The starting design was a 120-residue nanobody, modelled against an archaeal methyltransferase type 11 domain-containing protein on a patch made mostly of loops. Every structure and outcome here was computed rather than measured, with each effect reflecting how a predicted interface was rated. Numbering runs sequentially along each chain, not by an antibody scheme.

Target sequence: MSKLEIGSGNKPKEGYLHFDIRNNVNADVVGDAKNLPFKDEEFSEVYSRFFLEHLFRKDAKIALREMYRVLKKEGTLEIIVPNIACFCKLFLNESGQKKEWALNKIYGFENYAEDHHYFGYDEETLKNFLIETGFREIERVKTEEQYLYLRAIK

Starting nanobody: QVQLQESGGGLVQPGGSLRLSCAASGLTISNAILSWYRQAPGKERELVATTSDPRGYIQYADSVKGRFTISRDNAKNTVSLQMNSLKPEDTAVYYCNLITLGSGRWTKYWGQGTQVTVSS

The nanobody's CDR2 lay along the target's Asn35 to Lys39 stretch and reached target Glu66 and Arg69 in a helix. CDR3 met the target's N-terminus, Leu17, Asp28, Phe38 and Glu42. CDR1 also touched target Phe38, while the framework rested against target Asn23, Asn24 and Val30. Each new design was made from the best so far, the incumbent, and compared with it.

The first design combined p.Arg55Tyr in CDR2 with p.Gly104Asp in CDR3, and predicted affinity fell sharply. Binder Arg55 had formed a salt bridge with target Glu66, and binder Gly104 had made backbone hydrogen bonds with target Met1 and Ser2. No reliable pose emerged. Losing the charge or the glycine's flexibility could each have been responsible.

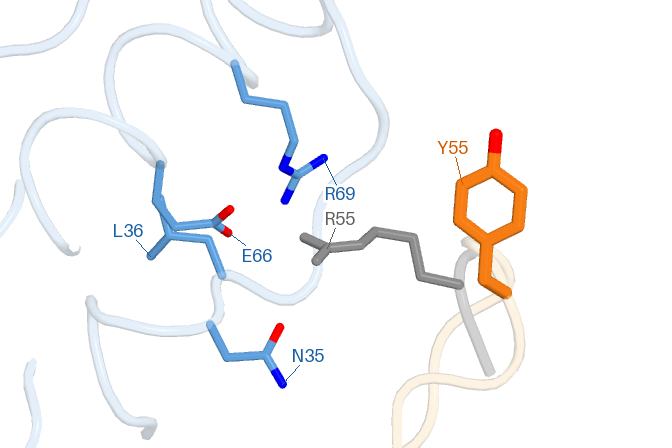
Close-up of p.Arg55Tyr, with the old side chain gray, the new one orange, and target Asn35, Leu36, Glu66 and Arg69 blue. Here and below, any dashes link polar atoms that lie close in one sampled model; the description keeps to bonds found in a majority of the models.

With p.Ile99Gly and p.Gly102Ala in CDR3, the model suggested far less avid binding. Binder Ile99 had leaned on target Asp28, whereas binder Gly102 only grazed target Glu42. The variant could not be placed with confidence. Removing the isoleucine side chain may have left a gap, but the pair was not separated.

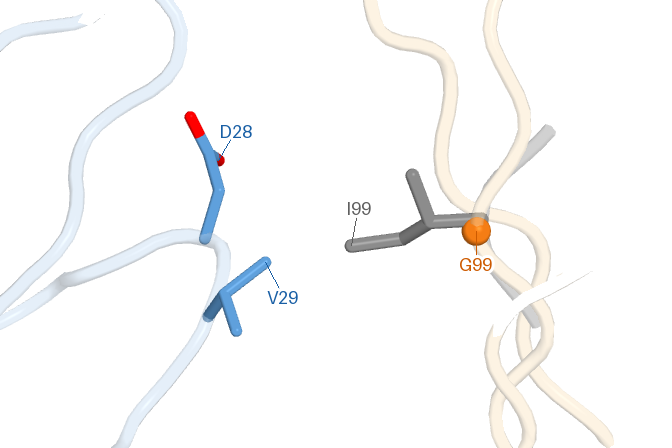
The p.Ile99Gly site near target Asp28 and Val29, overlaid on the earlier pose.

Judged against the incumbent, p.Lys108Ser in CDR3 greatly diminished predicted binding. The lysine had formed a salt bridge with target Asp28, and without it no dependable pose was found. Serine is short and uncharged, so this lone substitution suggested that the ion pair helped anchor the loop.

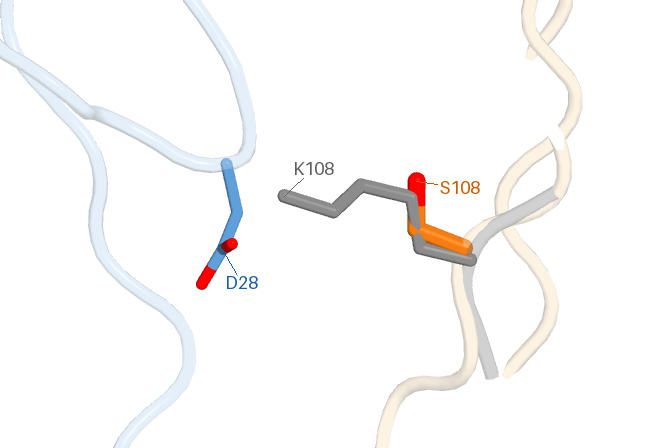
The p.Lys108Ser site and target Asp28, overlaid on the earlier pose.

Predicted affinity for the p.Ser52Glu and p.Asn97Gly variant dropped steeply. Ser52 in CDR2 had hydrogen-bonded to the backbone of target Pro37, while Asn97 in CDR3 merely brushed target Asp28. The binder's placement became uncertain. A charged glutamate is a poor hydrogen-bond donor to a backbone carbonyl, although the glycine may also have contributed.

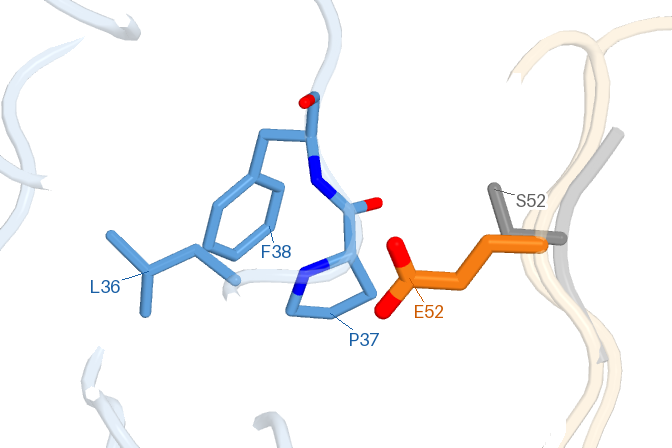
The p.Ser52Glu site near target Leu36, Pro37 and Phe38, overlaid on the earlier pose.

With p.Asp53Tyr and p.Gln59Tyr in CDR2, the binder was expected to bind more avidly, and this design became the incumbent. Binder Asp53 had made no consistent contact, and its replacement lightly touched target Lys39 and Glu42. Binder Tyr59 settled against target Gly31, which the glutamine had only skimmed. Binder Pro54 gained target Phe38, while binder Glu44 left target Asn24. Added aromatic surface or the removal of an acid near target Glu42 may have helped.

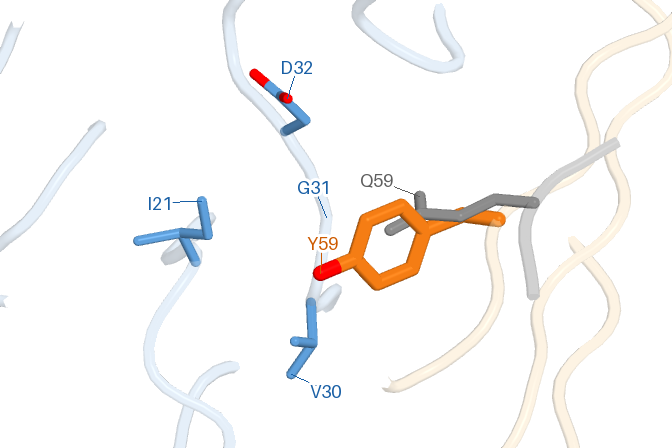
The p.Gln59Tyr site with target Ile21, Val30, Gly31 and Asp32.

Against that incumbent, p.Ile99Val and p.Leu101Lys in CDR3 improved predicted binding, and both were kept. Binder Leu101 had rested on target Phe38 and Glu42, whereas the lysine formed a salt bridge with that glutamate and a hydrogen bond to target Ser2. Binder position 99 shifted from target Asp28 to Val29, a better match for a nonpolar side chain. Binder Trp106 also left target Asp28, gaining a hydrogen bond to target Ser2 and contact with Phe38, and binder Ile33 reached target Val29.

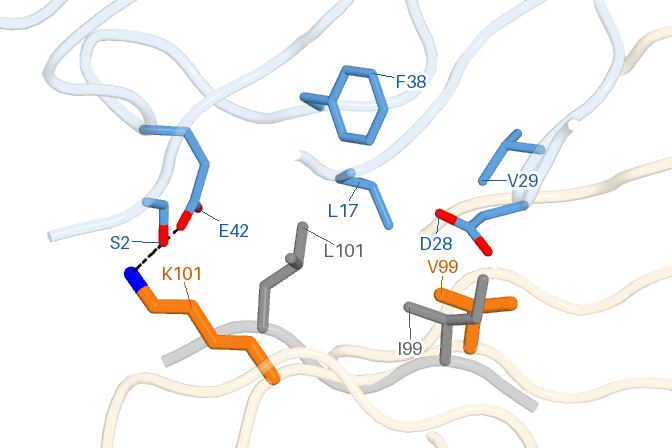
The p.Leu101Lys and p.Ile99Val sites with target Ser2, Asp28, Val29, Phe38 and Glu42.

Predicted affinity for the p.Tyr57Phe variant went down. In CDR2, both rings lay against target Asn35, Leu36 and Pro37, and the only loss was the distant hydrogen bond from binder Trp106 to target Ser2. The local contacts did not explain why the hydroxyl mattered.

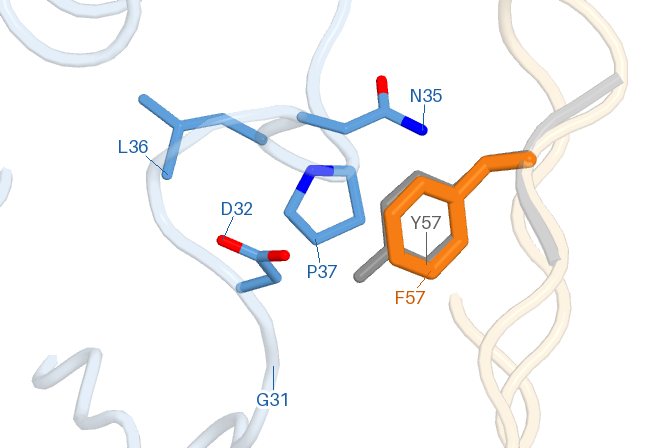
The p.Tyr57Phe site with target Asn35, Leu36 and Pro37.

With p.Ile33Leu in CDR1, the binder was predicted to bind less avidly. Isoleucine had touched target Val29 and Phe38, while leucine kept Phe38 but exchanged Val29 for Pro37. The two side chains are the same size, so branching close to the backbone probably suited this nonpolar patch better.

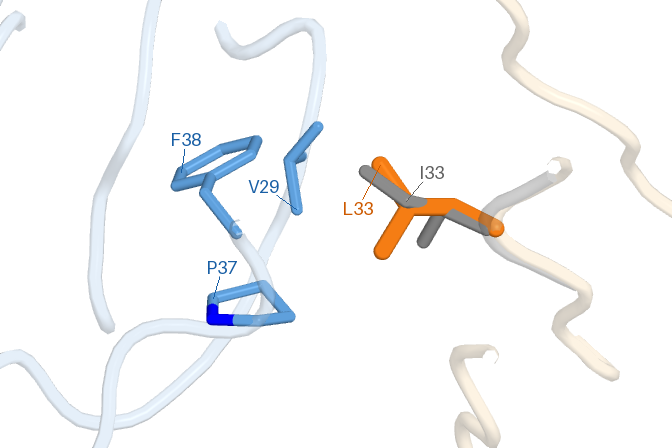
The p.Ile33Leu site with target Val29, Pro37 and Phe38.

Relative to the incumbent, p.Ser52Asn weakened modelled binding severely. Asparagine kept the hydrogen bond to the backbone of target Pro37 but no longer nestled against that residue. Binder Ile33, Pro54 and Tyr59 lost target Val29, Phe38 and Gly31 respectively, although binder Lys108 gained a hydrogen bond to the backbone of target Ala27. The larger side chain seemed to prop the surfaces apart.

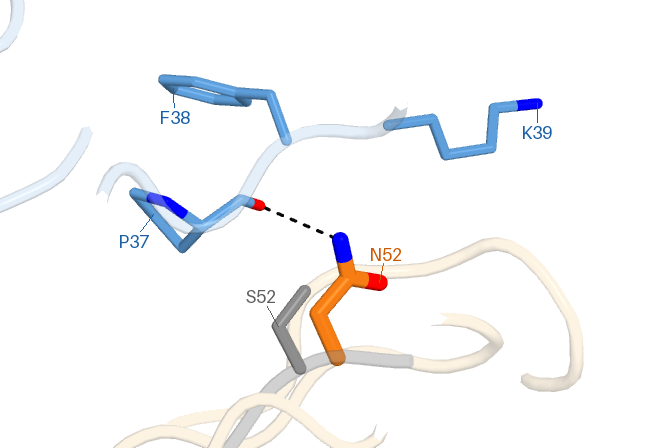
The p.Ser52Asn site with target Pro37, Phe38 and Lys39.

Computed affinity for the p.Lys101Ile variant declined. Isoleucine lay against target Leu17, Phe38 and Glu42, but gave up the salt bridge to Glu42 and the hydrogen bond to target Ser2. Binder Trp106 also lost its bond to that serine and moved back toward target Tyr16 and Asp28. A new hydrogen bond from binder Arg55 to target Asn35 did not compensate. With binder Val99 unchanged, this supported a contribution from the lysine itself.

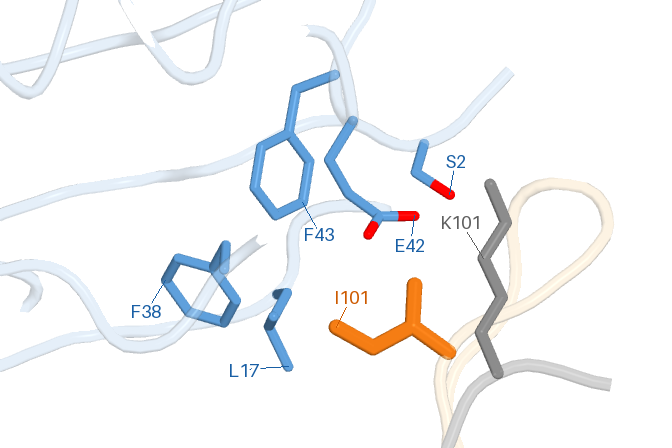
The p.Lys101Ile site with target Ser2, Leu17, Phe38 and Glu42.

With p.Arg55Asp, the binder was expected to hold the target far more weakly. The arginine's salt bridge to target Glu66 disappeared, and aspartate found no lasting partner, even with target Arg69 in the area. Binder Ile33, Pro54 and Trp106 each lost a contact too. A short acid probably could not reach the target's arginine and may have been repelled by its glutamate.

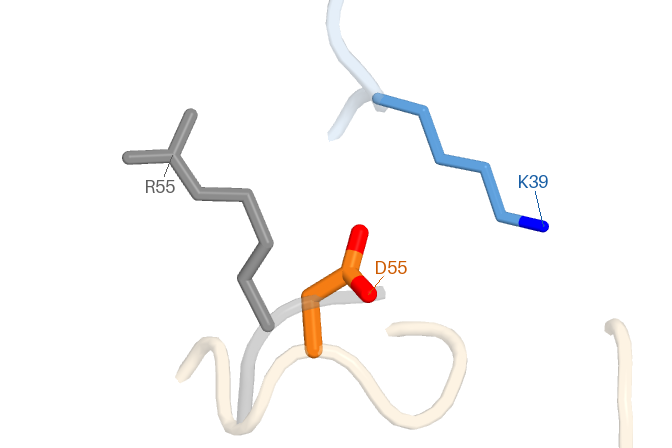
The p.Arg55Asp site and target Lys39, with the old binder overlaid on the new pose.

Compared with the incumbent, p.Pro54Arg in CDR2 strengthened predicted binding and was carried forward. Proline had touched only target Phe38 and Lys39. Arginine kept both, added target Pro37 and Arg69, and hydrogen-bonded to target Asn35 and the backbone of Leu36. It also took over the salt bridge to target Glu66 from binder Arg55, along with the like charge of target Arg69 nearby. Binder Ile33, Tyr37 and Glu44 picked up target Pro37, Val30 and Asn24 respectively. Position 54 appeared to be the better starting point for a long cationic side chain.

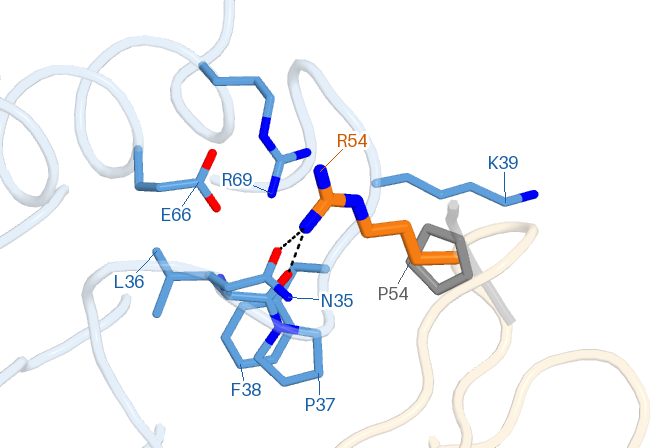
The p.Pro54Arg site with target Asn35 through Lys39, Glu66 and Arg69.

Predicted affinity for the p.Tyr53Trp and p.Tyr57Phe variant went down markedly. In the new incumbent, binder Tyr53 hydrogen-bonded to target Glu42 and binder Tyr57 to the backbone of target Asn35. Both bonds vanished with the hydroxyls. The tryptophan stayed on target Phe38 and Lys39, while the phenylalanine slid toward target Phe19 and Gly31. Binder Ser52 lost its bond to target Pro37, and framework contacts loosened. Either substitution could have driven the loss.

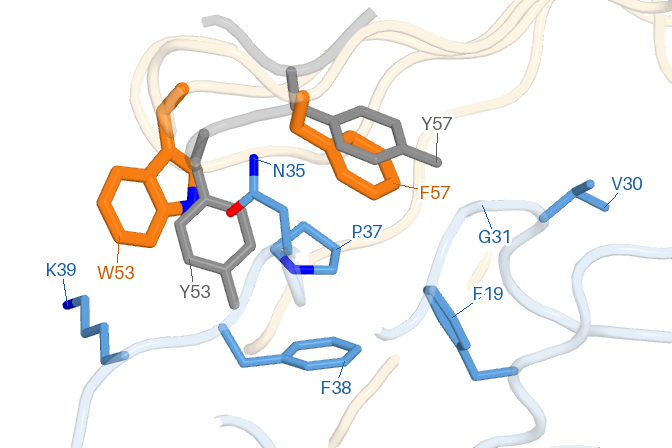
The p.Tyr57Phe and p.Tyr53Trp sites with target Phe19, Gly31, Asn35, Phe38 and Lys39, the old binder overlaid on the new pose.

With p.Ser52Val and p.Trp106Phe, the model pointed to much less avid binding. Valine could not hydrogen-bond to target Pro37 and met target Val29 instead. In CDR3, phenylalanine kept target Leu17 and Phe43 but lost the tryptophan's contact with target Glu42 and its hydrogen bond to target Ser2. The pose shifted, pulling binder Ile33 off target Pro37 and Phe38. Each substitution removed a hydrogen-bond donor, so neither could be singled out.

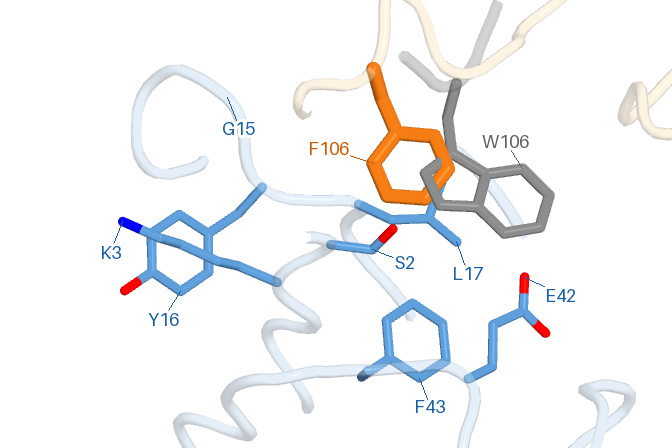
The p.Trp106Phe site with target Ser2, Leu17, Glu42 and Phe43.

Set against the incumbent, p.Tyr53Phe and p.Tyr59Glu cut predicted binding heavily. The nanobody adopted a different pose, in which its Phe53 had no stable contact in place of the tyrosine's hold on target Phe38, Lys39 and Glu42. Binder position 59 went from grazing target Asp32 to hydrogen-bonding with target Ser2. The missing hydroxyl, or a new acid near target Asp32, may have disfavored the original arrangement.

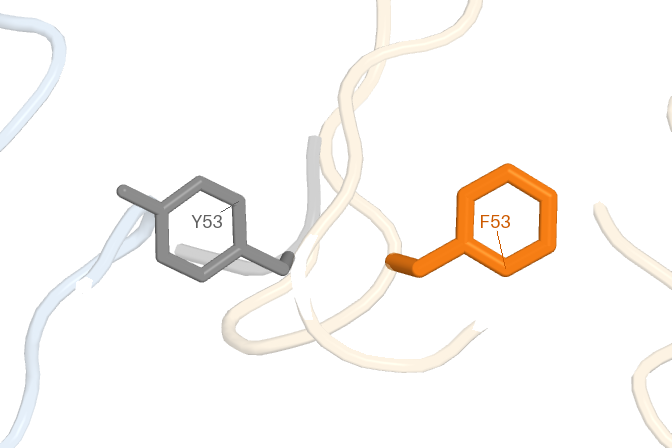
The p.Tyr53Phe site, with the old binder overlaid on the new pose and no target residue close enough to be drawn.

Modelled affinity for the p.Lys108Tyr variant plunged. The lysine had both lain against target Asp28 and paired with its charge, and tyrosine yielded no trustworthy pose. Since a small and a large neutral side chain had now fared alike, positive charge was the likeliest requirement.

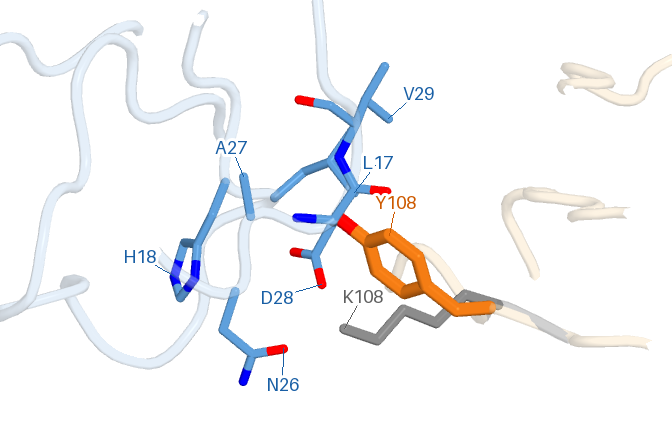
The p.Lys108Tyr site near target Asn26, Ala27, Asp28 and Val29, overlaid on the earlier pose.

With p.Ser52Met and p.Tyr53Trp, the binder was predicted to bind far less avidly. Methionine touched target Pro37 and Phe38 but lacked the serine's hydrogen bond. Tryptophan only skimmed target Glu42, losing the tyrosine's bond to it and its contacts with target Phe38 and Lys39. Binder Ile33, Tyr37 and Glu44 also lost contacts, suggesting that the added bulk unseated CDR2.

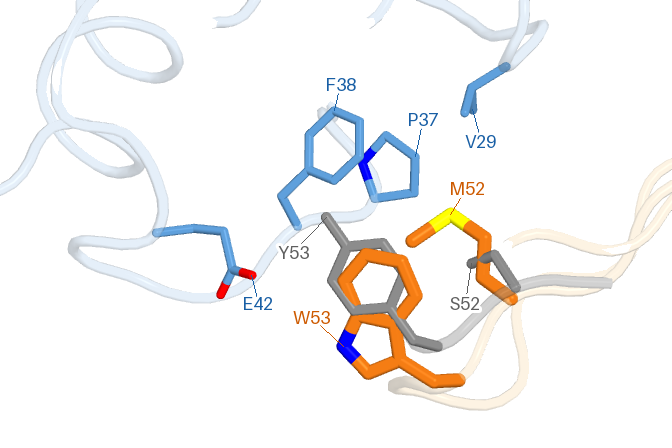
The p.Tyr53Trp and p.Ser52Met sites with target Val29, Pro37, Phe38 and Glu42, the old binder overlaid on the new pose.

The best design overall carried p.Asp53Tyr, p.Pro54Arg, p.Gln59Tyr, p.Ile99Val and p.Leu101Lys. Its interface was modelled with confidence, and its predicted binding was far better than that of the starting nanobody.

Final sequence: QVQLQESGGGLVQPGGSLRLSCAASGLTISNAILSWYRQAPGKERELVATTSYRRGYIYYADSVKGRFTISRDNAKNTVSLQMNSLKPEDTAVYYCNLVTKGSGRWTKYWGQGTQVTVSS

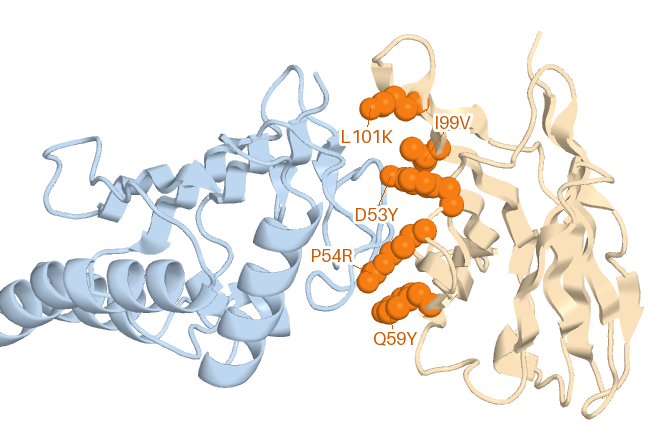
The whole final complex, with the target pale blue, the binder pale orange, and side chains that differ from the start as orange spheres.

The predictions favored a binder that met three of the target's acids with long, positive side chains: binder Arg54 for Glu66, Lys101 for Glu42 and Lys108 for Asp28. Between these, the nonpolar patch of target Val29, Pro37 and Phe38 suited binder Ile33, with Val99 also covering the target's valine. Along the target's Asn35 to Glu42 stretch, the preference was for a small hydrogen-bond donor at binder position 52 and tyrosines at 53 and 57, which supplied both packing and hydrogen bonds. Binder Trp106 bridged target Ser2, Leu17 and Phe43, and the framework covered target Asn23, Asn24 and Val30. The evidence for binder Tyr53, Tyr59, Val99 and Trp106 was less direct, because those positions changed only in pairs. The predictions argued against anything larger than serine at binder position 52, leucine at 33, loss of the hydroxyl at 57, an acid at 55, and neutral side chains at 101 or 108.